The target was a bacterial Rieske (2Fe-2S) protein, and the binder was a nanobody (VHH) modelled against a site made mostly of loops.

Target sequence: MTTRRGFIKSGCVACLLAASGASLLEGCATPLPMLKVASKSNELVVDPASFISERGNMLVVRTSQLEHDILLIKDGDNYRALYLRCTHEGVDLTATKNKIYCSSHGSVFDLEGKVLKEPALRPLKTFKTQLNNNQIIINLT

Starting nanobody: QLQLVESGGGLVQAGGSMRLSCAASRNVGIDRVGWHRQAPGKQRELVAKITGGRTKYADSVKGRFTISRDNTKNTVYLQMNSLKVEDTAVYYCAAIEEGSLLMYWGQGTQVTVSS

Co-folded model of the target and the binder:
């Protein structure tokens, strides 16, 4: 079980370099940074330093306690935690800098989790967040 | 709360078969059950799951592995046929309770496939 906290770069950047032919970016879009977080009870603890300023204000947070990832968005001193599970059919979502996409039936969500494109009709699940002792706490309940 | 205990792992020759079992402390209130595996130095991956009677398999095991569920015994099985050395991993049983997002995990059972 991969429960240790860490900052794992996507292999897609390495795919571009390893391809050497420059014509193959197979599955290698430059994704948002991803952080694996060890779980403590029903909370995830994320170090604000995990936001690398050159890479923007968003992290994909992964934990073994959940089936899908969390998109953690920094907005000033506030944070939003969006559950990357499509509200139409419960499949994984792909987050980008601008929008959140479902590959199954083409649903699209904005960065507040609101539906932009059907067939999804309900906004994304969100988790409560707080900043405590310079740590970001995501409450999974 | 919900407890999951795997059994049935061990050593097997390539081309052989093995069945893993996962005993759950209860069967009621479970939204989905499944098997994941983690090979040395690799990330844990989904192998197979059952959600509401529908099954899903990783591409690497389709046609070789079968997940099944015996509600009378609170047990989930993974039948693994035509085993390859690449199937060597610790196999974990996992479940999600209805009305919850949280996954429960067993302690895992080692499967080693020798050439």
């Amino acid at each position: 079980m991969t429960t240790r906290r860490g900052f794992i770069k996507s292999g897609c950047v390495a795919c571009l370099l390893a391809a050497s032919g420059a014509s193959l970016l197979e599955g290698c879009a430059t994704p948002l940074p991803m952080l694996k977080v060890a779980s403590k009870s029903n909370e995830l603890v994320v170090d604000p330093a995990s936001f690398i300023s050159e890479r923007g204000n968003m992290l994909v947070v992964r934990t073994s306690q959940l089936e899908h990832d969390i998109l953690l968005i920094k907005d000033g001193d506030n944070y939003r935690a969006l559950y990357l599970r499509c509200t139409h059919e419960g499949v994984d979502l792909t987050a980008t800098k601008n929008k959140i996409y479902c590959s199954s039936h083409g649903s699209v969500f904005d960065l507040e989790g609101k539906v932009l494109k059907e067939p999804a009709l309900r906004p994304l699940k969100t988790f409560k967040t707080q900043l405590n002792n310079n740590q970001i706490i995501i409450n999974l309940t | 709360q919900l407890q999951l205990v795997e059994s049935g792992g061990g050593l097997v020759q390539a081309g052989g078969s093995m069945r893993l079992s996962c005993a759950a402390s209860r069967n009621v209130g479970i939204d989905r059950v499944g098997w994941h595996r983690q090979a040395p130095g690799k990330q844990r991956e989904l192998v197979a799951k059952i959600t509401g009677g529908r099954t899903k398999y990783a591409d690497s095991v389709k046609g070789r592995f079968t997940i099944s569920r015996d509600n009378t015994k609170n047990t989930v099985y993974l039948q693994m046929n035509s085993l390859k050395v690449e199937d060597t991993a610790v196999y974990y049983c996992a479940a999600i309770e209805e009305g919850s997002l949280l996954m429960y995990w067993g302690q895992g059972t080692q499967v080693t496939v020798s050439s």

The site centered on the target's loop from Thr63 to Glu67. Around it lay a patch formed by Tyr83, Lys125 and Phe127, along with Lys36, Asn42, Arg85, Glu89 to Val91, and Leu140. Numbering is sequential along each chain and follows no antibody scheme. All structures and effects on binding described here were computed, not measured.

In the starting design, the binder's Arg32 (CDR1) and Lys49 (CDR2) formed salt bridges with target Glu67, while CDR3 supplied most of the packing. Framework residues Gln43 and Trp105 hydrogen-bonded to target Lys36 and the Ser64 backbone, respectively. Each round added mutations to the baseline, the best nanobody up to that point.

## Round 1: position 103

Met103→Gln was disfavored by the calculation. In CDR3, the methionine had packed against target Gln65, Leu66 and Glu67 and shared a backbone hydrogen bond with Gln65. Glutamine is similar in length but may have replaced that packing poorly; the variant could not be placed reliably on the target.

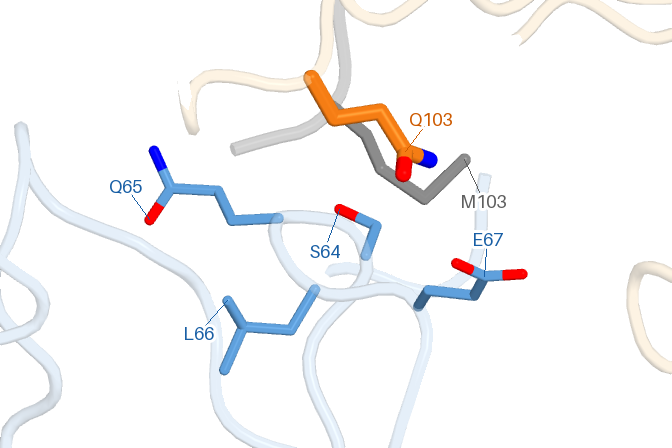
Met103→Gln is overlaid on the baseline pose, with the old side chain gray, the new one orange and target Ser64 to Glu67 blue. The close-ups each come from a single predicted structure, whose polar contacts are dashed; the text follows the consensus of the predictions, so the two can differ.

## Round 2: positions 101 and 102

The calculation disfavored Leu101→Arg/Leu102→Ile. Of these CDR3 leucines, Leu101 had rested on target Tyr83, Lys125 and Phe127, and Leu102 on target Asn42 and Leu140. No dependable pose emerged. Repulsion between the new arginine and Lys125 was plausible, but either mutation could have been responsible.

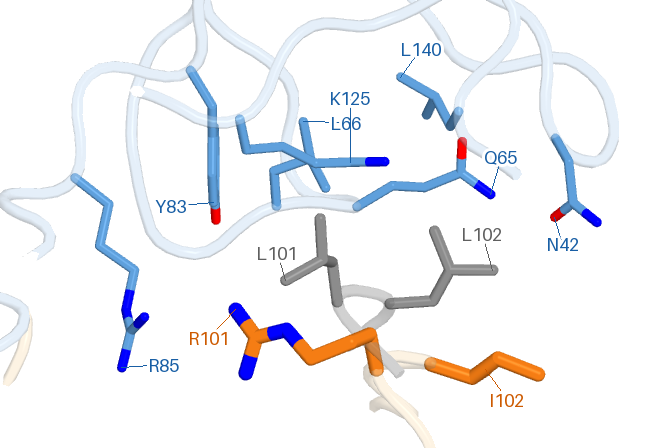
Leu101→Arg/Leu102→Ile is laid onto the baseline pose near target Asn42, Tyr83, Lys125 and Leu140.

## Round 3: positions 32 and 102

Arg32→Pro/Leu102→Ile was also disfavored, and its placement was uncertain. Proline removed the side chain that had paired with target Glu67, while isoleucine moved the branch point of the residue facing target Asn42 and Leu140. The two effects could not be separated.

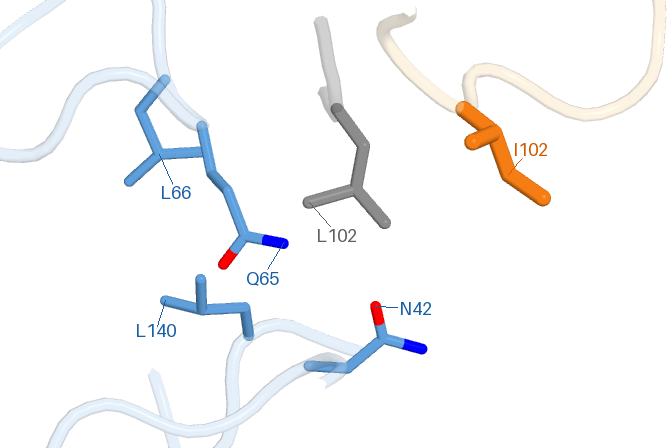
Leu102→Ile appears on the baseline pose beside target Asn42, Gln65, Leu66 and Leu140.

## Round 4: positions 32 and 101

With Arg32→Lys/Leu101→Asp, the calculation was essentially indifferent, and the baseline stayed. Lysine preserved both the packing and the salt bridge with target Glu67. Aspartate still lay against target Tyr83 and Lys125, losing Phe127 but forming a salt bridge with Lys125. The new charge pair may have offset the lost hydrophobic contact.

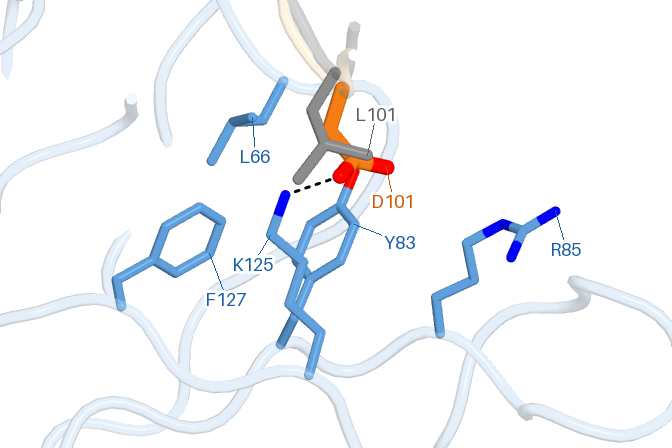
Leu101→Asp is shown with target Leu66, Tyr83, Arg85, Lys125 and Phe127.

## Round 5: positions 96 and 102

The CDR3 pair Ile96→Met/Leu102→Val came out disfavored. Ile96 had leaned on target Glu67, and methionine offered a more flexible substitute, while valine shortened the reach toward target Asn42 and Leu140. Either could have loosened the fit, though there was no trustworthy pose to check.

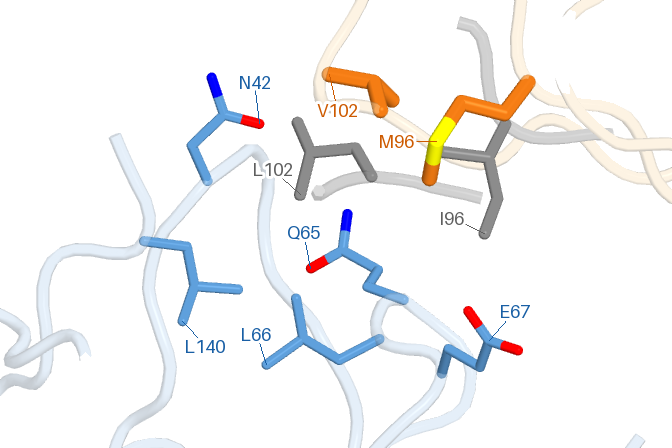
Ile96→Met/Leu102→Val is superimposed on the baseline pose near target Asn42, Glu67 and Leu140.

## Round 6: position 96

On its own, Ile96→Leu was disfavored by the calculation. Leucine matches isoleucine in size but branches farther from the backbone, and the model no longer settled on a pose. This suggested that shape mattered at 96, either against target Glu67 or in supporting CDR3.

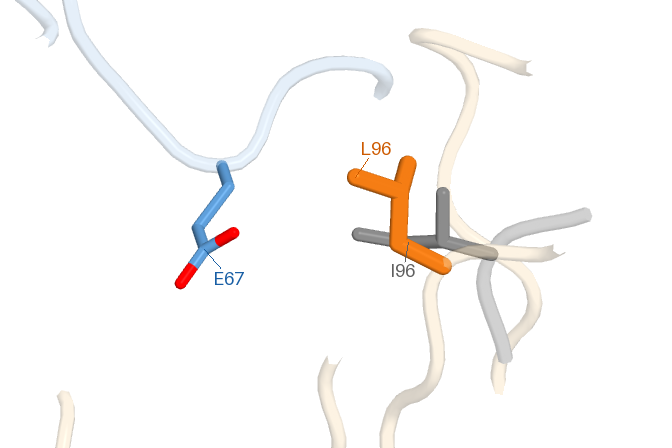
Ile96→Leu is shown beside target Glu67.

## Round 7: position 32

The calculation disfavored Arg32→Ala. A methyl group could not form the arginine's salt bridge with target Glu67 and probably could not reproduce its packing. With the complex poorly defined, it was unclear which loss mattered more.

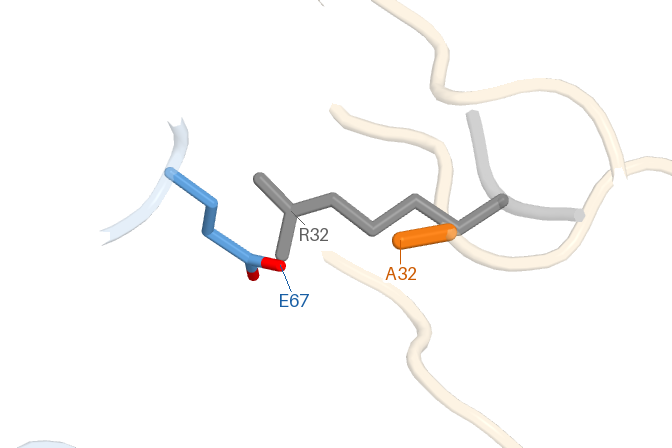
Arg32→Ala is drawn next to target Glu67.

## Round 8: positions 32 and 96

Arg32→His/Ile96→His was disfavored as well. Both original side chains had pressed against target Glu67, and the variant lacked a reliable pose. Two compact, mostly neutral imidazole rings may have fitted poorly there, although neither could be blamed individually.

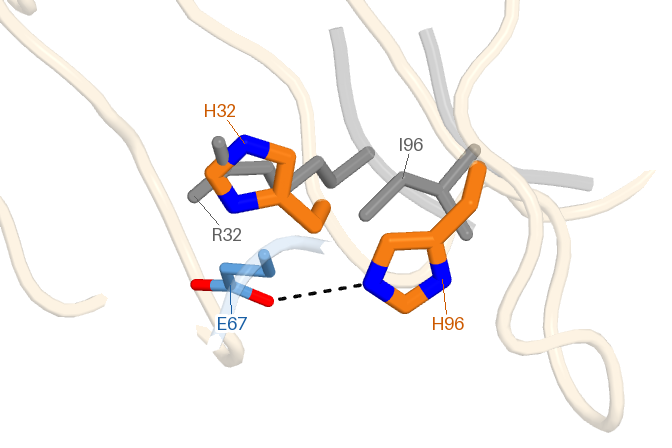
Arg32→His/Ile96→His is shown with target Glu67.

## Round 9: position 101

Leu101→Gly was disfavored relative to the baseline. Glycine left no side chain to cover target Tyr83, Lys125 and Phe127, and it probably made CDR3 more flexible. Both effects could explain why the nanobody's position became uncertain.

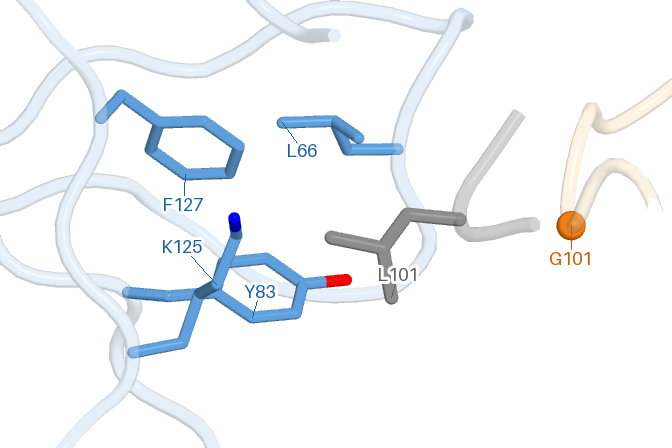
Leu101→Gly is overlaid on the baseline pose with target Leu66, Tyr83, Lys125 and Phe127.

## Round 10: position 103

Met103→Arg was strongly favored by the calculation and entered the baseline. Arginine kept the backbone hydrogen bond with target Gln65 and the packing against Gln65 and Glu67. It gave up packing on target Leu66 but added hydrogen bonds to the backbone of Ser64 and Leu66, while binder Leu102 gained contact with Gln65.

Arginine carries several hydrogen-bond donors at the end of a long chain, which suits a loop with exposed carbonyls. That reach probably distinguished it from the shorter glutamine of round 1.

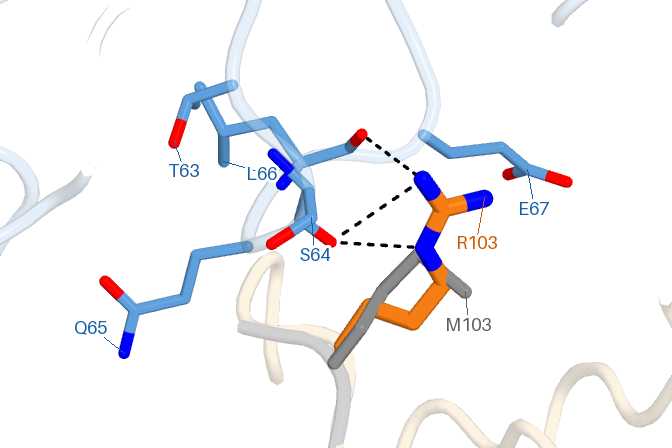
Met103→Arg is shown along the target loop from Thr63 to Glu67.

## Round 11: positions 31 and 101

The calculation favored Asp31→Tyr/Leu101→Ile, and both mutations were carried forward. In CDR1, Asp31 had made no steady contact, whereas tyrosine just grazed target Arg85. Isoleucine retained target Tyr83, Lys125 and Phe127 and also reached Leu66. Binder Arg32, meanwhile, no longer sat close to the like charge of Arg85. Broader packing and reduced repulsion may both have helped, but neither mutation was tested alone.

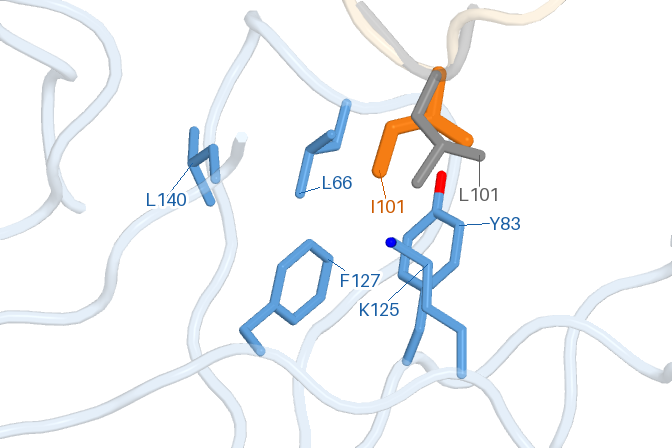
Leu101→Ile is shown among target Leu66, Tyr83, Lys125, Phe127 and Leu140.

## Round 12: position 104

Tyr104→Ala was strongly disfavored. This CDR3 tyrosine had only brushed target Asn42 and Gln65, so its contacts did not explain the large penalty or the loss of a reliable pose. The ring may instead have supported the conformation of CDR3.

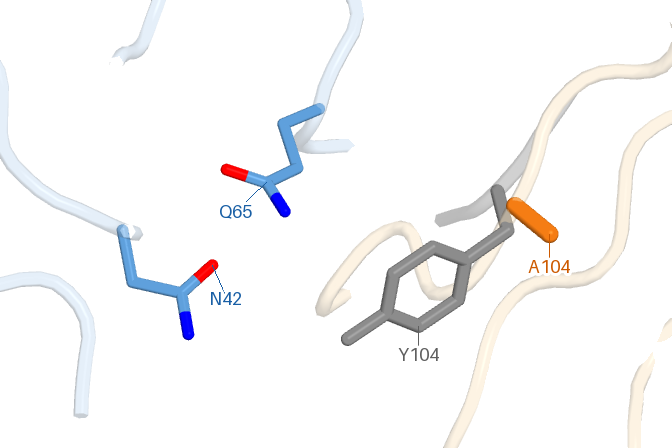
Tyr104→Ala is laid onto the baseline pose near target Asn42 and Gln65.

## Round 13: position 32

The calculation heavily disfavored Arg32→Gly. Nothing remained to pack against target Glu67 or pair with its charge, and no convincing pose was found. Together with the alanine result, this suggested that position 32 needed a substantial side chain.

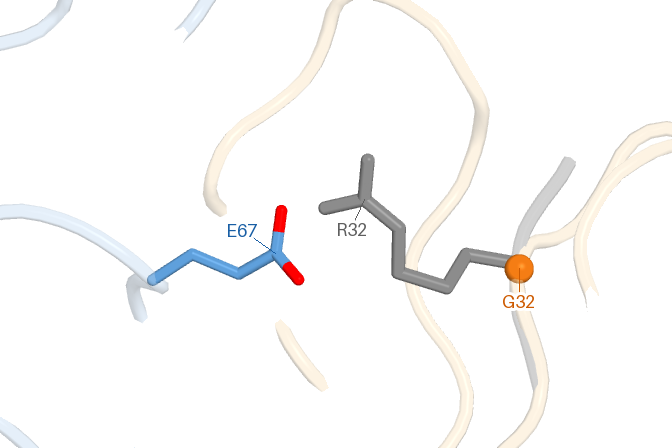
Arg32→Gly appears on the baseline pose beside target Glu67.

## Round 14: position 103

Arg103→Gly was disfavored by a wide margin. It removed the side chain that had hydrogen-bonded to the backbone of target Ser64 and Leu66. Glycine could in principle keep the main-chain bond to target Gln65, but the uncertain pose suggested that this was not enough.

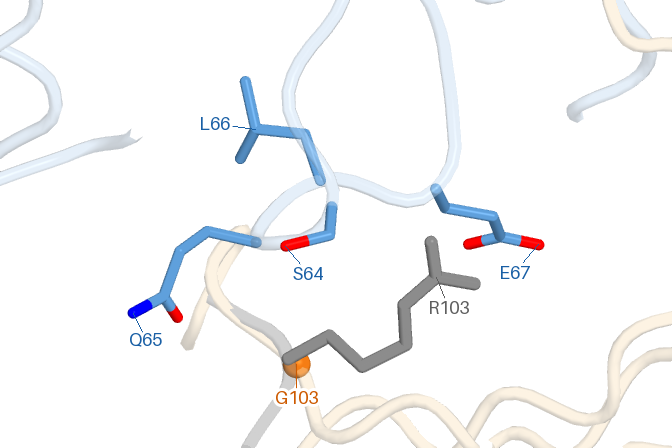
Arg103→Gly is shown with target Ser64, Gln65, Leu66 and Glu67.

## Round 15: position 103

Arg103→Ser was likewise strongly disfavored and gave no dependable placement. Serine can donate a hydrogen bond, but it was presumably too short to span target Ser64 and Leu66 or pack along Gln65. As with glutamine, polarity alone did not appear sufficient.

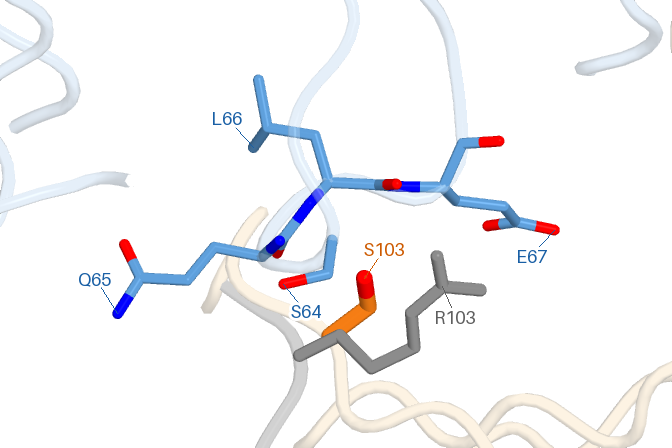
Arg103→Ser is drawn beside target Ser64 to Glu67.

## Round 16: position 101

The calculation disfavored Ile101→Pro. Proline touched the same target residues as isoleucine, namely Leu66, Tyr83, Lys125 and Phe127, so the contacts did not account for the result. Its ring may have strained the CDR3 backbone or filled the patch less well.

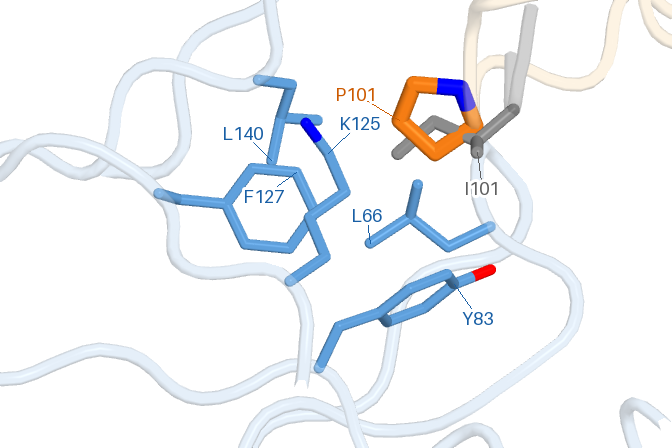
Ile101→Pro is shown among target Leu66, Tyr83, Lys125, Phe127 and Leu140.

## Round 17: position 32

Arg32→Tyr was favored by the calculation and joined the baseline. Tyrosine kept the packing against target Glu67 without the salt bridge. The binder's Lys49 regained the salt bridge to Glu67 seen in the starting design, its Thr51 gained a hydrogen bond to Glu67, and its Tyr31 gained one to target Arg85. Binder Ile96 and Arg103 stopped packing against Glu67.

A positive charge at 32 was therefore dispensable in this background. The likely requirement was enough bulk to lie against the glutamate, with CDR2 satisfying the carboxylate.

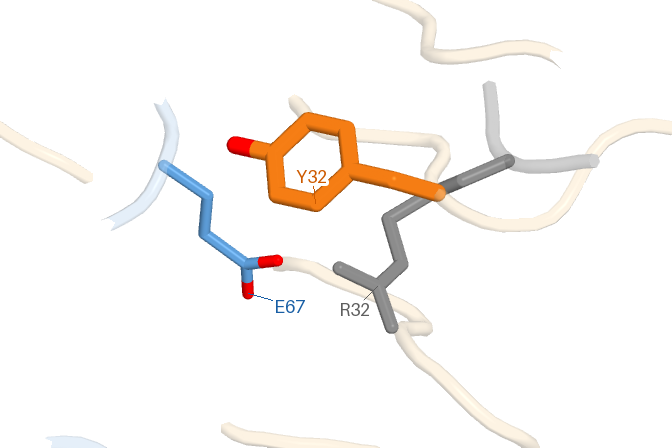
Arg32→Tyr is shown next to target Glu67.

## The resulting design

The best design in the series carried Asp31→Tyr/Arg32→Tyr/Leu101→Ile/Met103→Arg. The calculation strongly favored it over the start, and its interface was predicted with confidence.

Final nanobody: QLQLVESGGGLVQAGGSMRLSCAASRNVGIYYVGWHRQAPGKQRELVAKITGGRTKYADSVKGRFTISRDNTKNTVYLQMNSLKVEDTAVYYCAAIEEGSILRYWGQGTQVTVSS

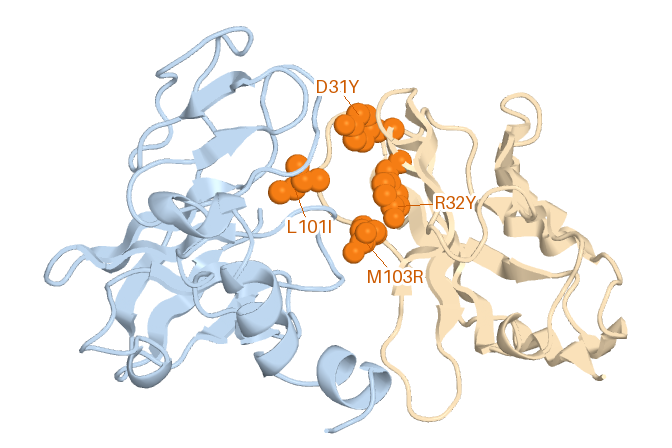
The final complex is shown with the target pale blue, the binder pale orange and the side chains that differ from the start as orange spheres.

## What the target wants

The predictions favored a binder that engaged the backbone of the target's Ser64 to Leu66 stretch. Arginine at binder position 103 gave the clearest gain, with Trp105 also bonding to that stretch. At 101, the preferred design placed a branched hydrophobe, isoleucine, on target Leu66, Tyr83, Lys125 and Phe127, although aspartate was tolerated in one double mutant.

Around target Glu67, the predictions favored a large side chain at binder position 32, tyrosine above arginine, with Lys49 and Thr51 as polar partners for the glutamate. Further modelled hydrogen bonds ran from binder Tyr31 to target Arg85, from binder Gln43 to target Lys36, and from binder Arg54 to the backbone of target Glu89 and Gly90.

The calculations argued against glutamine, serine or glycine at 103, alanine or glycine at 32, and glycine or proline at 101. Every variant that replaced Leu102 was disfavored, though each carried a second mutation. Single mutations supported keeping Ile96 and especially Tyr104, whose predicted importance far exceeded its light contact with the target.